# Minibinder mutations against a bacterial PilT domain protein

The target was a bacterial PilT protein domain protein.

Target sequence: MISAVLDTNILASGTVTALTPPGQILDRWCDGQFELIVSEHIIEELESTLKKPYFQKHLSTKAKIAYMELLQTETTVTPITVNVKGVATHPEDDLVLATAISAKADYLVTGDGPLIRKVGKKYKGVTLISPTDFLEILKEL

Starting binder sequence: QNEEDEESPSEEPKERIAVVRSLKELLEEEREEMVKKAKKKGDKEEVIEVKMQFRRLFKLMERLIERLEALAQ

This is the structural model for those sequences.
């Protein structure tokens, strides 16, 4: 089974609509097409992201809590076991990359072009890939 | 690594179904309360907005439950 870490913006955006690549990726996760891997860092970052005004308009407080609980119970939660510093564009993205490396994930899915350019398309066994390209991988299954 | 049902398949999916259903029921109760409050005000636009706030997450939960039910067979 393909395994992937989704960056926080994909996890958040996928709760708004099914019509975009983030939404379609979450639907395919629910359908069991890939193993979704998270860390406590990603859950905490998601909680902060969902407090932003845009997401508050689209999710009630109880819906945000239920979504985070769903991720904690229905994904693979990995501890971060590697030290990644200064590799990504921001320290928070170092921890997302560290999540993927620690779990030996096949992919880190991110829409952040600057991140992919700085880290490279492959880093310590992890392939960094756009949501659109990842969705094409899933369609070929 | 081989990904297969490593635990008792019929018991593990049932426990996961119960968790997802419990979360969905909690949200259904909140939606019903918010809809009731909006109807009491006569605000038809708010009723639509409330239903939209839950619709996407319910779809995700329904997909998960359907998959887990198939695994439990």
């Amino acid at each position: 089974m393909i395994s992937a870490v989704l960056d926080t913006n994909i996890l958040a955006s996928g709760t708004v609509t099914a019509l975009t690549p983030p939404g379609q990726i979450l639907d395919r996760w629910c359908d069991g097409q890939f193993e979704l891997i998270v860390s406590e860092h990603i859950i905490e970052e998601l909680e902060s992201t969902l407090k932003k005004p845009y997401f508050q308009k689209h999710l009630s407080t109880k819906a945000k809590i239920a979504y985070m609980e769903l991720l904690q119970t229905e994904t693979t939660v990995t501890p971060i076991t590697v030290n990644v510093k200064g590799v990504a564009t921001h320290p928070e993205d170092d921890l997302v990359l560290a999540t993927a490396i620690s779990a030996k994930a096949d992919y880190l899915v991110t829409g952040d072009g600057p991140l992919i350019r700085k880290v490279g398309k492959k880093y310590k066994g992890v392939t960094l890939i756009s949501p659109t390209d990842f969705l094409e991988i899933l369609k070929e299954l | 690594q081989n990904e297969e049902d490593e635990e008792s398949p019929s018991e593990e999916p049932k426990e996961r179904i119960a968790v997802v259903r419990s979360l969905k029921e909690l949200l259904e109760e909140e939606r019903e309360e918010m809809v009731k409050k909006a109807k009491k005000k006569g605000d038809k636009e708010e009723v639509i907005e409330v239903k939209m706030q839950f619709r996407r997450l319910f779809k995700l939960m329904e997909r998960l439950i359907e998959r887990l039910e198939a695994l439990a067979q």

All structures and changes in binding were predictions, not measurements.

## Methionine 61 to alanine

My read on methionine 61 to alanine was a predicted loss in affinity. Met61, on the binder's second helix, had only grazed target Ala66 and Leu70, and alanine kept no lasting contact. Despite some new packing elsewhere, binder Leu27 lost target Lys62. Even light hydrophobic cover may have helped here, and Met61 stayed.

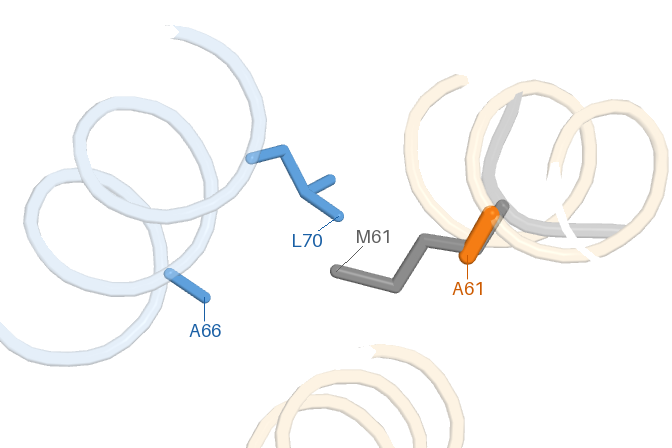
Methionine 61 to alanine, with the old side chain gray, the new one orange, and target Ala66 and Leu70 blue. The close-ups each come from a single predicted structure, whose polar contacts are dashed; the discussion ignores those that don't recur across predictions.

## Leucine 27 to glutamate

Leucine 27 to glutamate made predicted binding much weaker. Leu27, on the first helix, had rested against target Lys62, Ala63 and Ala66, whereas this candidate could not be placed reliably. Burying a charge against two alanines was probably costly, and the leucine remained.

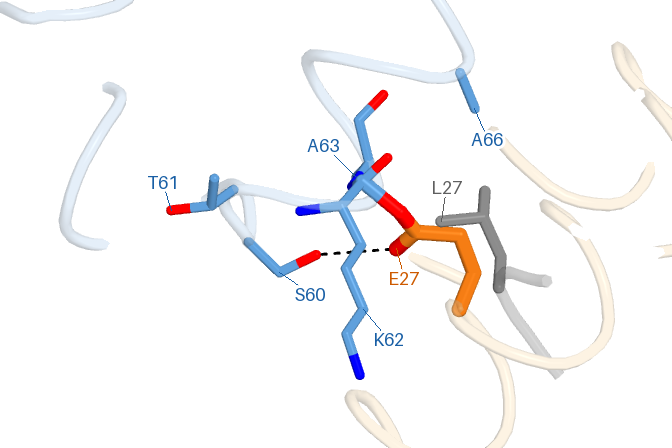
Leucine 27 to glutamate beside target Lys62, Ala63 and Ala66.

## Leucine 23 to methionine

After leucine 23 to methionine, the computed affinity was higher. This first-helix position kept target Glu69 and Leu70 but gave up Ala66, while binder Gln53 and Phe54 gained packing against target Leu59 and Ala63, respectively. The flexible methionine may have let the helices settle better. The mutation was carried forward.

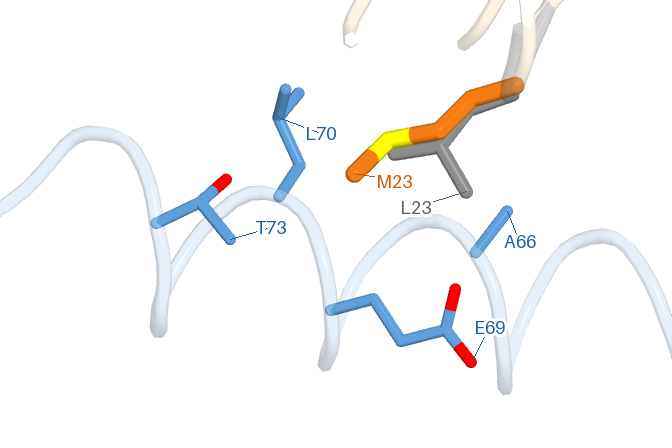
Leucine 23 to methionine beside target Ala66, Glu69 and Leu70.

## Leucine 60 to tyrosine

When leucine 60 to tyrosine went into the binder, predicted affinity fell sharply. Leu60, on the second helix, had sat against target Leu26 and Cys30. Tyrosine gave no convincing complex, perhaps because its ring and hydroxyl fitted this nonpolar spot poorly, and it was dropped.

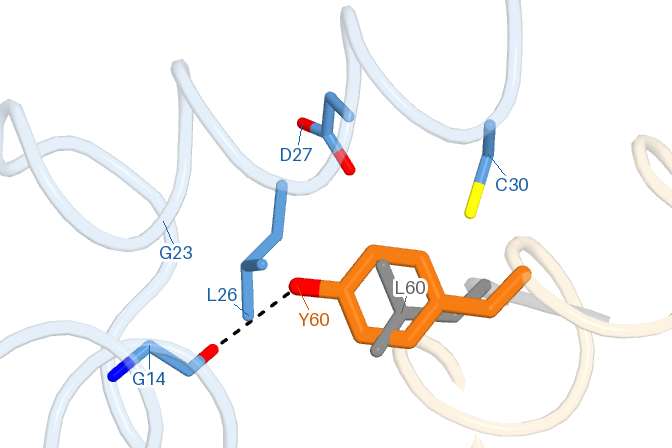
Leucine 60 to tyrosine beside target Leu26, Asp27 and Cys30.

## Arginine 16 to serine, methionine 34 to arginine, phenylalanine 54 to glutamine, leucine 60 to phenylalanine

I read these four mutations as a large predicted loss. Binder Arg16 had formed a salt bridge with target Glu74, Met34 had brushed target Ser60, and Phe54 had covered target Ser60 and Ala63. The candidate had no reliable placement and was discarded. Another ring replacing Leu60 was a plausible cause, though not an isolated one.

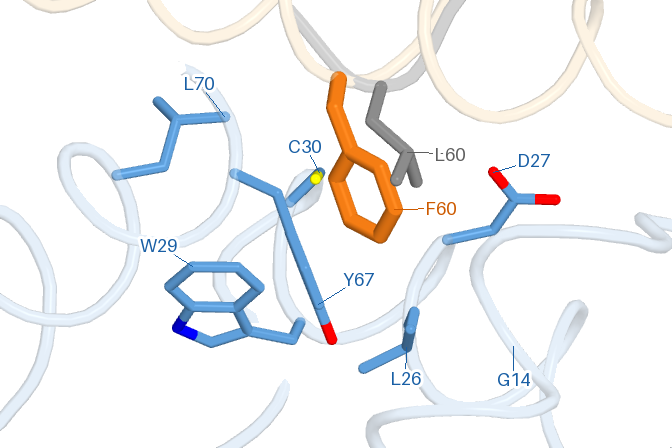
Leucine 60 to phenylalanine among target Leu26, Trp29, Cys30 and Leu70.

## Arginine 16 to lysine, glutamine 53 to lysine, arginine 56 to threonine, leucine 60 to arginine

This combination made modelled binding far weaker and was not kept. Binder Arg56 had hydrogen-bonded to the backbone of target Gly14 and Gly23 and paired with Asp27, while binder Gln53 lay against target His58 and Leu59. No credible complex emerged. Threonine was probably too short to replace Arg56, and Arg60 brought charge to a nonpolar patch, but their effects could not be separated.

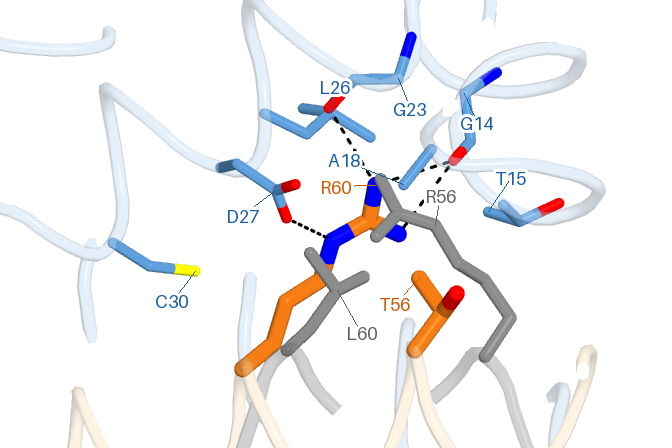
Arginine 56 to threonine and leucine 60 to arginine near target Gly14, Gly23, Asp27 and Cys30.

## Arginine 63 to proline

After arginine 63 to proline, expected affinity was much lower, with no dependable pose. Arg63 had formed salt bridges with target Asp27 and Asp31. Proline removed that charge and probably disrupted the second helix, so arginine stayed.

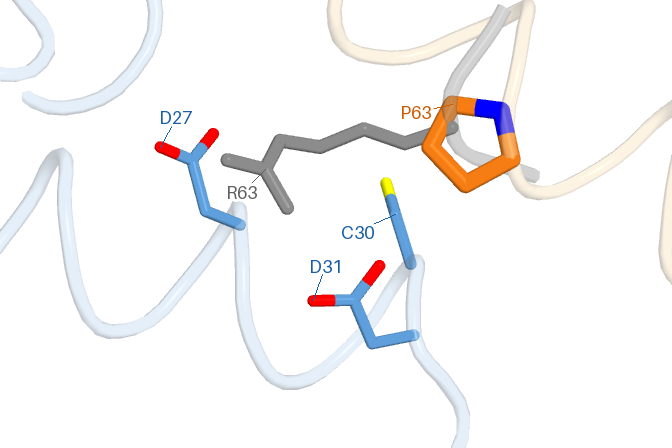
Arginine 63 to proline beside target Asp27, Cys30 and Asp31.

## Isoleucine 48 to arginine, leucine 64 to arginine

With both arginines in the second helix, predicted affinity rose. Position 48 had no persistent contact before or after. Leu64 had leaned on target Leu70 and Glu74, whereas Arg64 formed a salt bridge with Glu74 and hydrogen bonds to the target backbone at Trp29, Cys30 and Glu74. Those bonds offered a plausible explanation, although neither mutation was tested alone. Both were carried forward.

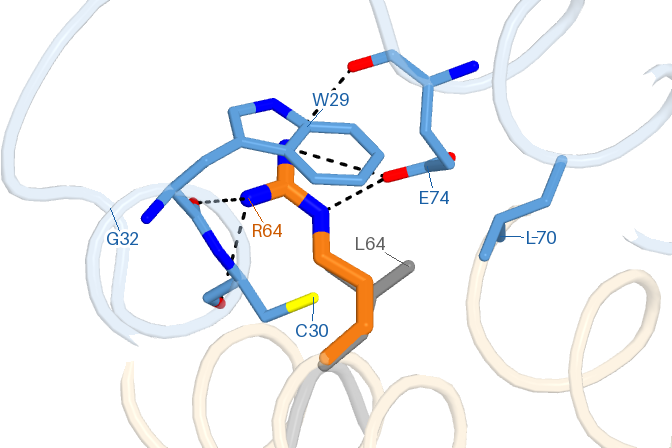
Leucine 64 to arginine beside target Trp29, Cys30, Leu70 and Glu74.

## Arginine 16 to alanine, phenylalanine 54 to tryptophan, leucine 57 to serine, leucine 68 to isoleucine

My read on this set was a steep drop in computed affinity. Binder Leu57 had covered target Ala63 and Tyr67, with binder Phe54 alongside, while binder Arg16 and, faintly, Leu68 had met target Glu74. The candidate could not be positioned confidently and was dropped. Lost hydrophobic packing, tryptophan's bulk or the missing salt bridge could each have contributed.

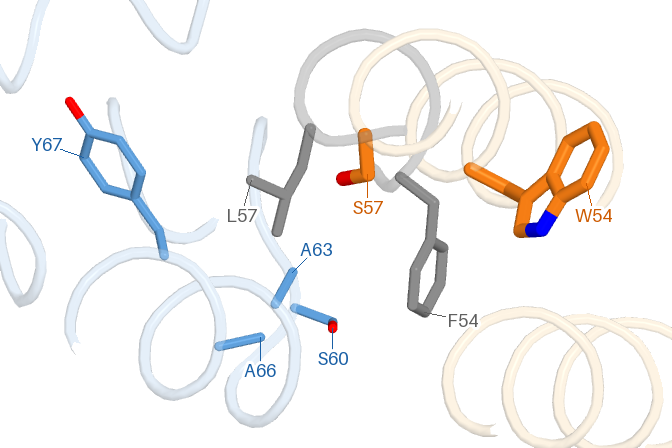
Phenylalanine 54 to tryptophan and leucine 57 to serine, laid onto the earlier pose, near target Ser60, Ala63 and Tyr67.

## Arginine 63 to glutamate, arginine 64 to glycine

These two mutations made predicted binding weaker and were set aside. Salt bridges to target Asp27, Asp31 and Glu74 disappeared, leaving binder Glu63 just grazing target Cys30, and Gly64 grazing target Glu74. The binder shifted. A new salt bridge from binder Glu30 to target Lys62 apparently did not compensate.

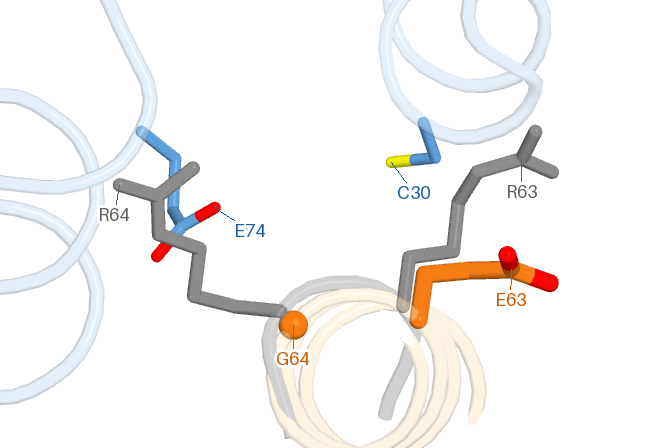
Arginine 63 to glutamate and arginine 64 to glycine near target Cys30 and Glu74, with the old binder laid onto the new pose.

## Glutamate 30 to tyrosine

After glutamate 30 to tyrosine, modelled affinity was far lower. Both side chains lay against target Lys62, but the binder moved, and its Arg16 and Val20 lost their contacts at target Glu74 and Leu70. Replacing a negative charge with a bulky ring beside lysine may have unsettled the first helix. Glu30 stayed.

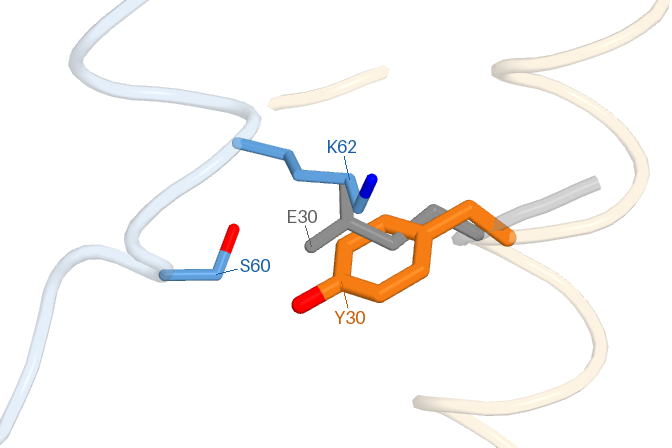
Glutamate 30 to tyrosine near target Ser60 and Lys62, with the old binder laid onto the new pose.

## Lysine 24 to arginine

When lysine 24 to arginine entered the first helix, predicted affinity fell, so lysine remained. Neither residue steadily touched the target, and binder Leu57 and Met61 even gained packing. The contacts did not explain the loss.

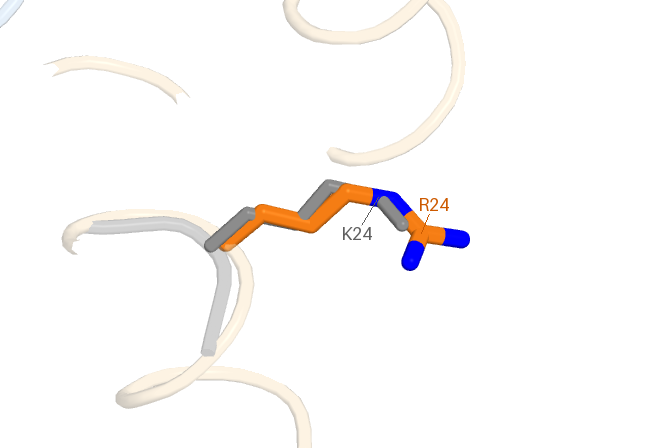
Lysine 24 to arginine, with no target residue close enough to draw.

## Arginine 56 to glutamate, methionine 61 to phenylalanine

I read this pair as a large loss in expected affinity. It gave no trustworthy pose and was discarded. Glutamate could not donate Arg56's hydrogen bonds to the target backbone and probably repelled target Asp27, though binder Phe61 may also have crowded target Ala66 and Leu70.

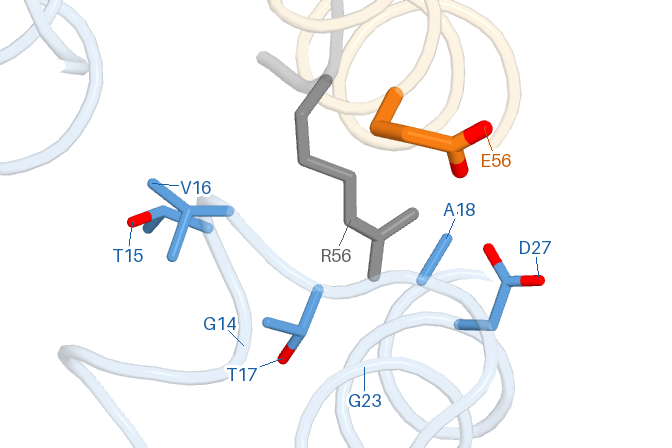
Arginine 56 to glutamate among target Gly14, Thr17, Ala18, Gly23 and Asp27.

## Arginine 16 to methionine, glutamate 30 to tyrosine, arginine 63 to serine, arginine 64 to lysine

Together these mutations made computed binding much weaker, and none was kept. In a shifted pose, binder Met16 and Ser63 made no lasting contact, although Lys64 preserved the salt bridge to target Glu74. Binder Tyr30, still against target Lys62, had already been damaging alone, and the lost salt bridges may have added to that.

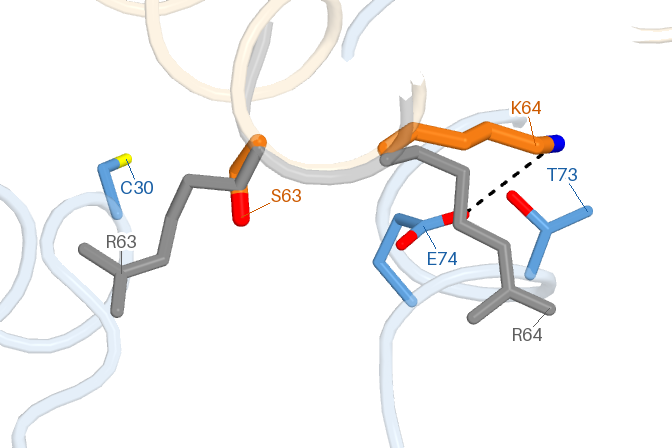
Arginine 63 to serine and arginine 64 to lysine near target Cys30, Thr73 and Glu74, with the old binder laid onto the new pose.

## Arginine 16 to lysine, arginine 63 to lysine

After both lysine mutations, predicted affinity was about the same, so the best design so far stood. Both positions lost their salt bridges, but Lys63 hydrogen-bonded to the backbone of target Cys30. The binder shifted, bringing its Arg48 and Met52 onto target Ala18, which perhaps balanced the losses.

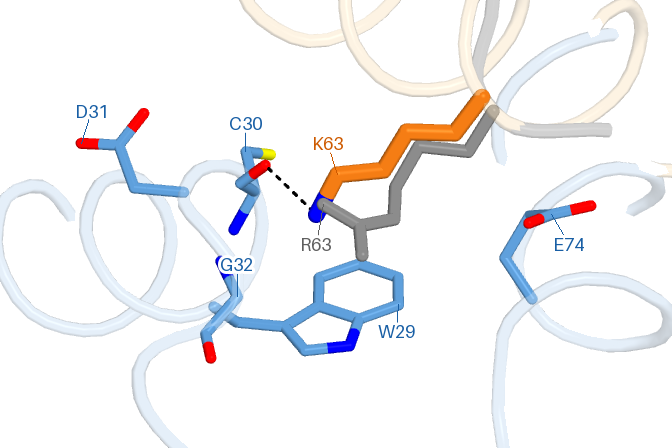
Arginine 63 to lysine near target Trp29, Cys30 and Asp31, with the old binder laid onto the new pose.

## Leucine 26 to serine, phenylalanine 54 to tyrosine, lysine 59 to arginine, arginine 67 to lysine

With these four mutations in the binder, modelled affinity rose, and all were carried forward. Previously idle positions engaged: Ser26 hydrogen-bonded to target Lys62, and Arg59 formed a salt bridge with target Asp31. Position 67 left target Asp31 and Gly32 to pair with Glu74, while binder Tyr54 only skimmed target Ser60 and Ala63. The pose shifted, trading contacts of binder Arg16 and Val20 for packing on target Ala18. The new polar pairs may have helped, but no mutation could be credited alone.

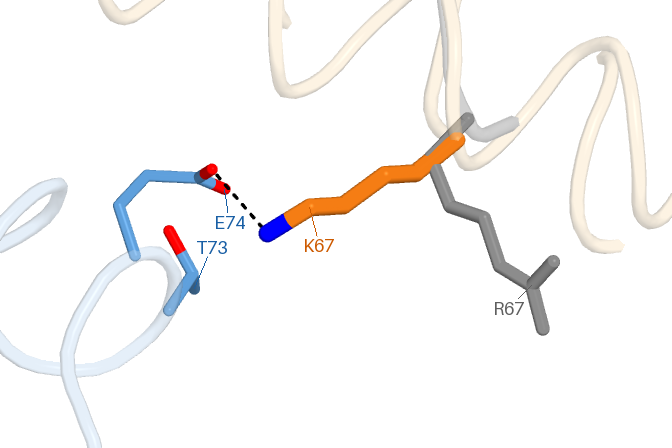
Arginine 67 to lysine near target Thr73 and Glu74, with the old binder laid onto the new pose.

## Glutamate 30 to glutamine, glutamate 49 to arginine, glutamine 53 to isoleucine, lysine 67 to glutamate

My read on these mutations was a predicted loss, and they were dropped. Binder Gln30 kept its contacts with target Ser60 and Lys62, and Arg49 settled against target His58. However, binder Ile53 lost glutamine's hydrogen bonds to the backbone of target Val16 and His58, and binder Glu67 faced the like charge of target Glu74. Either could have weakened the modelled binding.

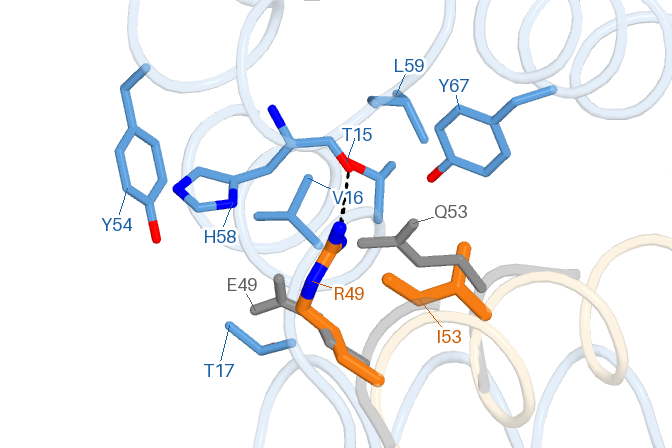
Glutamine 53 to isoleucine and glutamate 49 to arginine near target Thr15, Val16, His58 and Leu59.

## The final design and what the predictions favored

The best design overall carried Met23, Ser26, Arg48, Tyr54, Arg59, Arg64 and Lys67. It was predicted to bind far better than the start, with a confidently modelled interface.

Final binder sequence: QNEEDEESPSEEPKERIAVVRSMKESLEEEREEMVKKAKKKGDKEEVREVKMQYRRLFRLMERRIEKLEALAQ

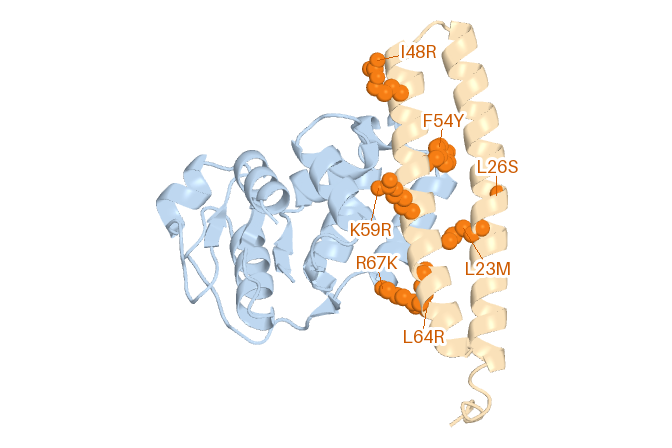
The final complex, with the target pale blue, the binder pale orange and side chains that differ from the start as orange spheres.

The predictions favored a second helix presenting positive charge to the target's acidic residues. Binder Arg56 paired with target Asp27 and bonded to nearby backbone, Arg59 paired with target Asp31, and Arg64 and Lys67 met target Glu74. Binder position 63 accepted lysine in a double mutation.

They also favored aliphatic side chains at binder Met23, Leu27, Leu57, Leu60 and Met61, over the target surface around Cys30, Ala63, Ala66, Tyr67 and Leu70. Hydrogen-bonding groups completed the interface, with binder Ser26 and Glu30 near target Lys62 and Ser60, and binder Gln53 reaching the target backbone.

The predictions disfavored glutamate at binder position 27, tyrosine at 30 or 60, alanine at 61, proline at 63 and, without clear cause, arginine at 24. Less directly, combined mutations argued against replacing Arg56 or Leu57, putting phenylalanine or arginine at 60, or facing the target's acidic patch with more acid.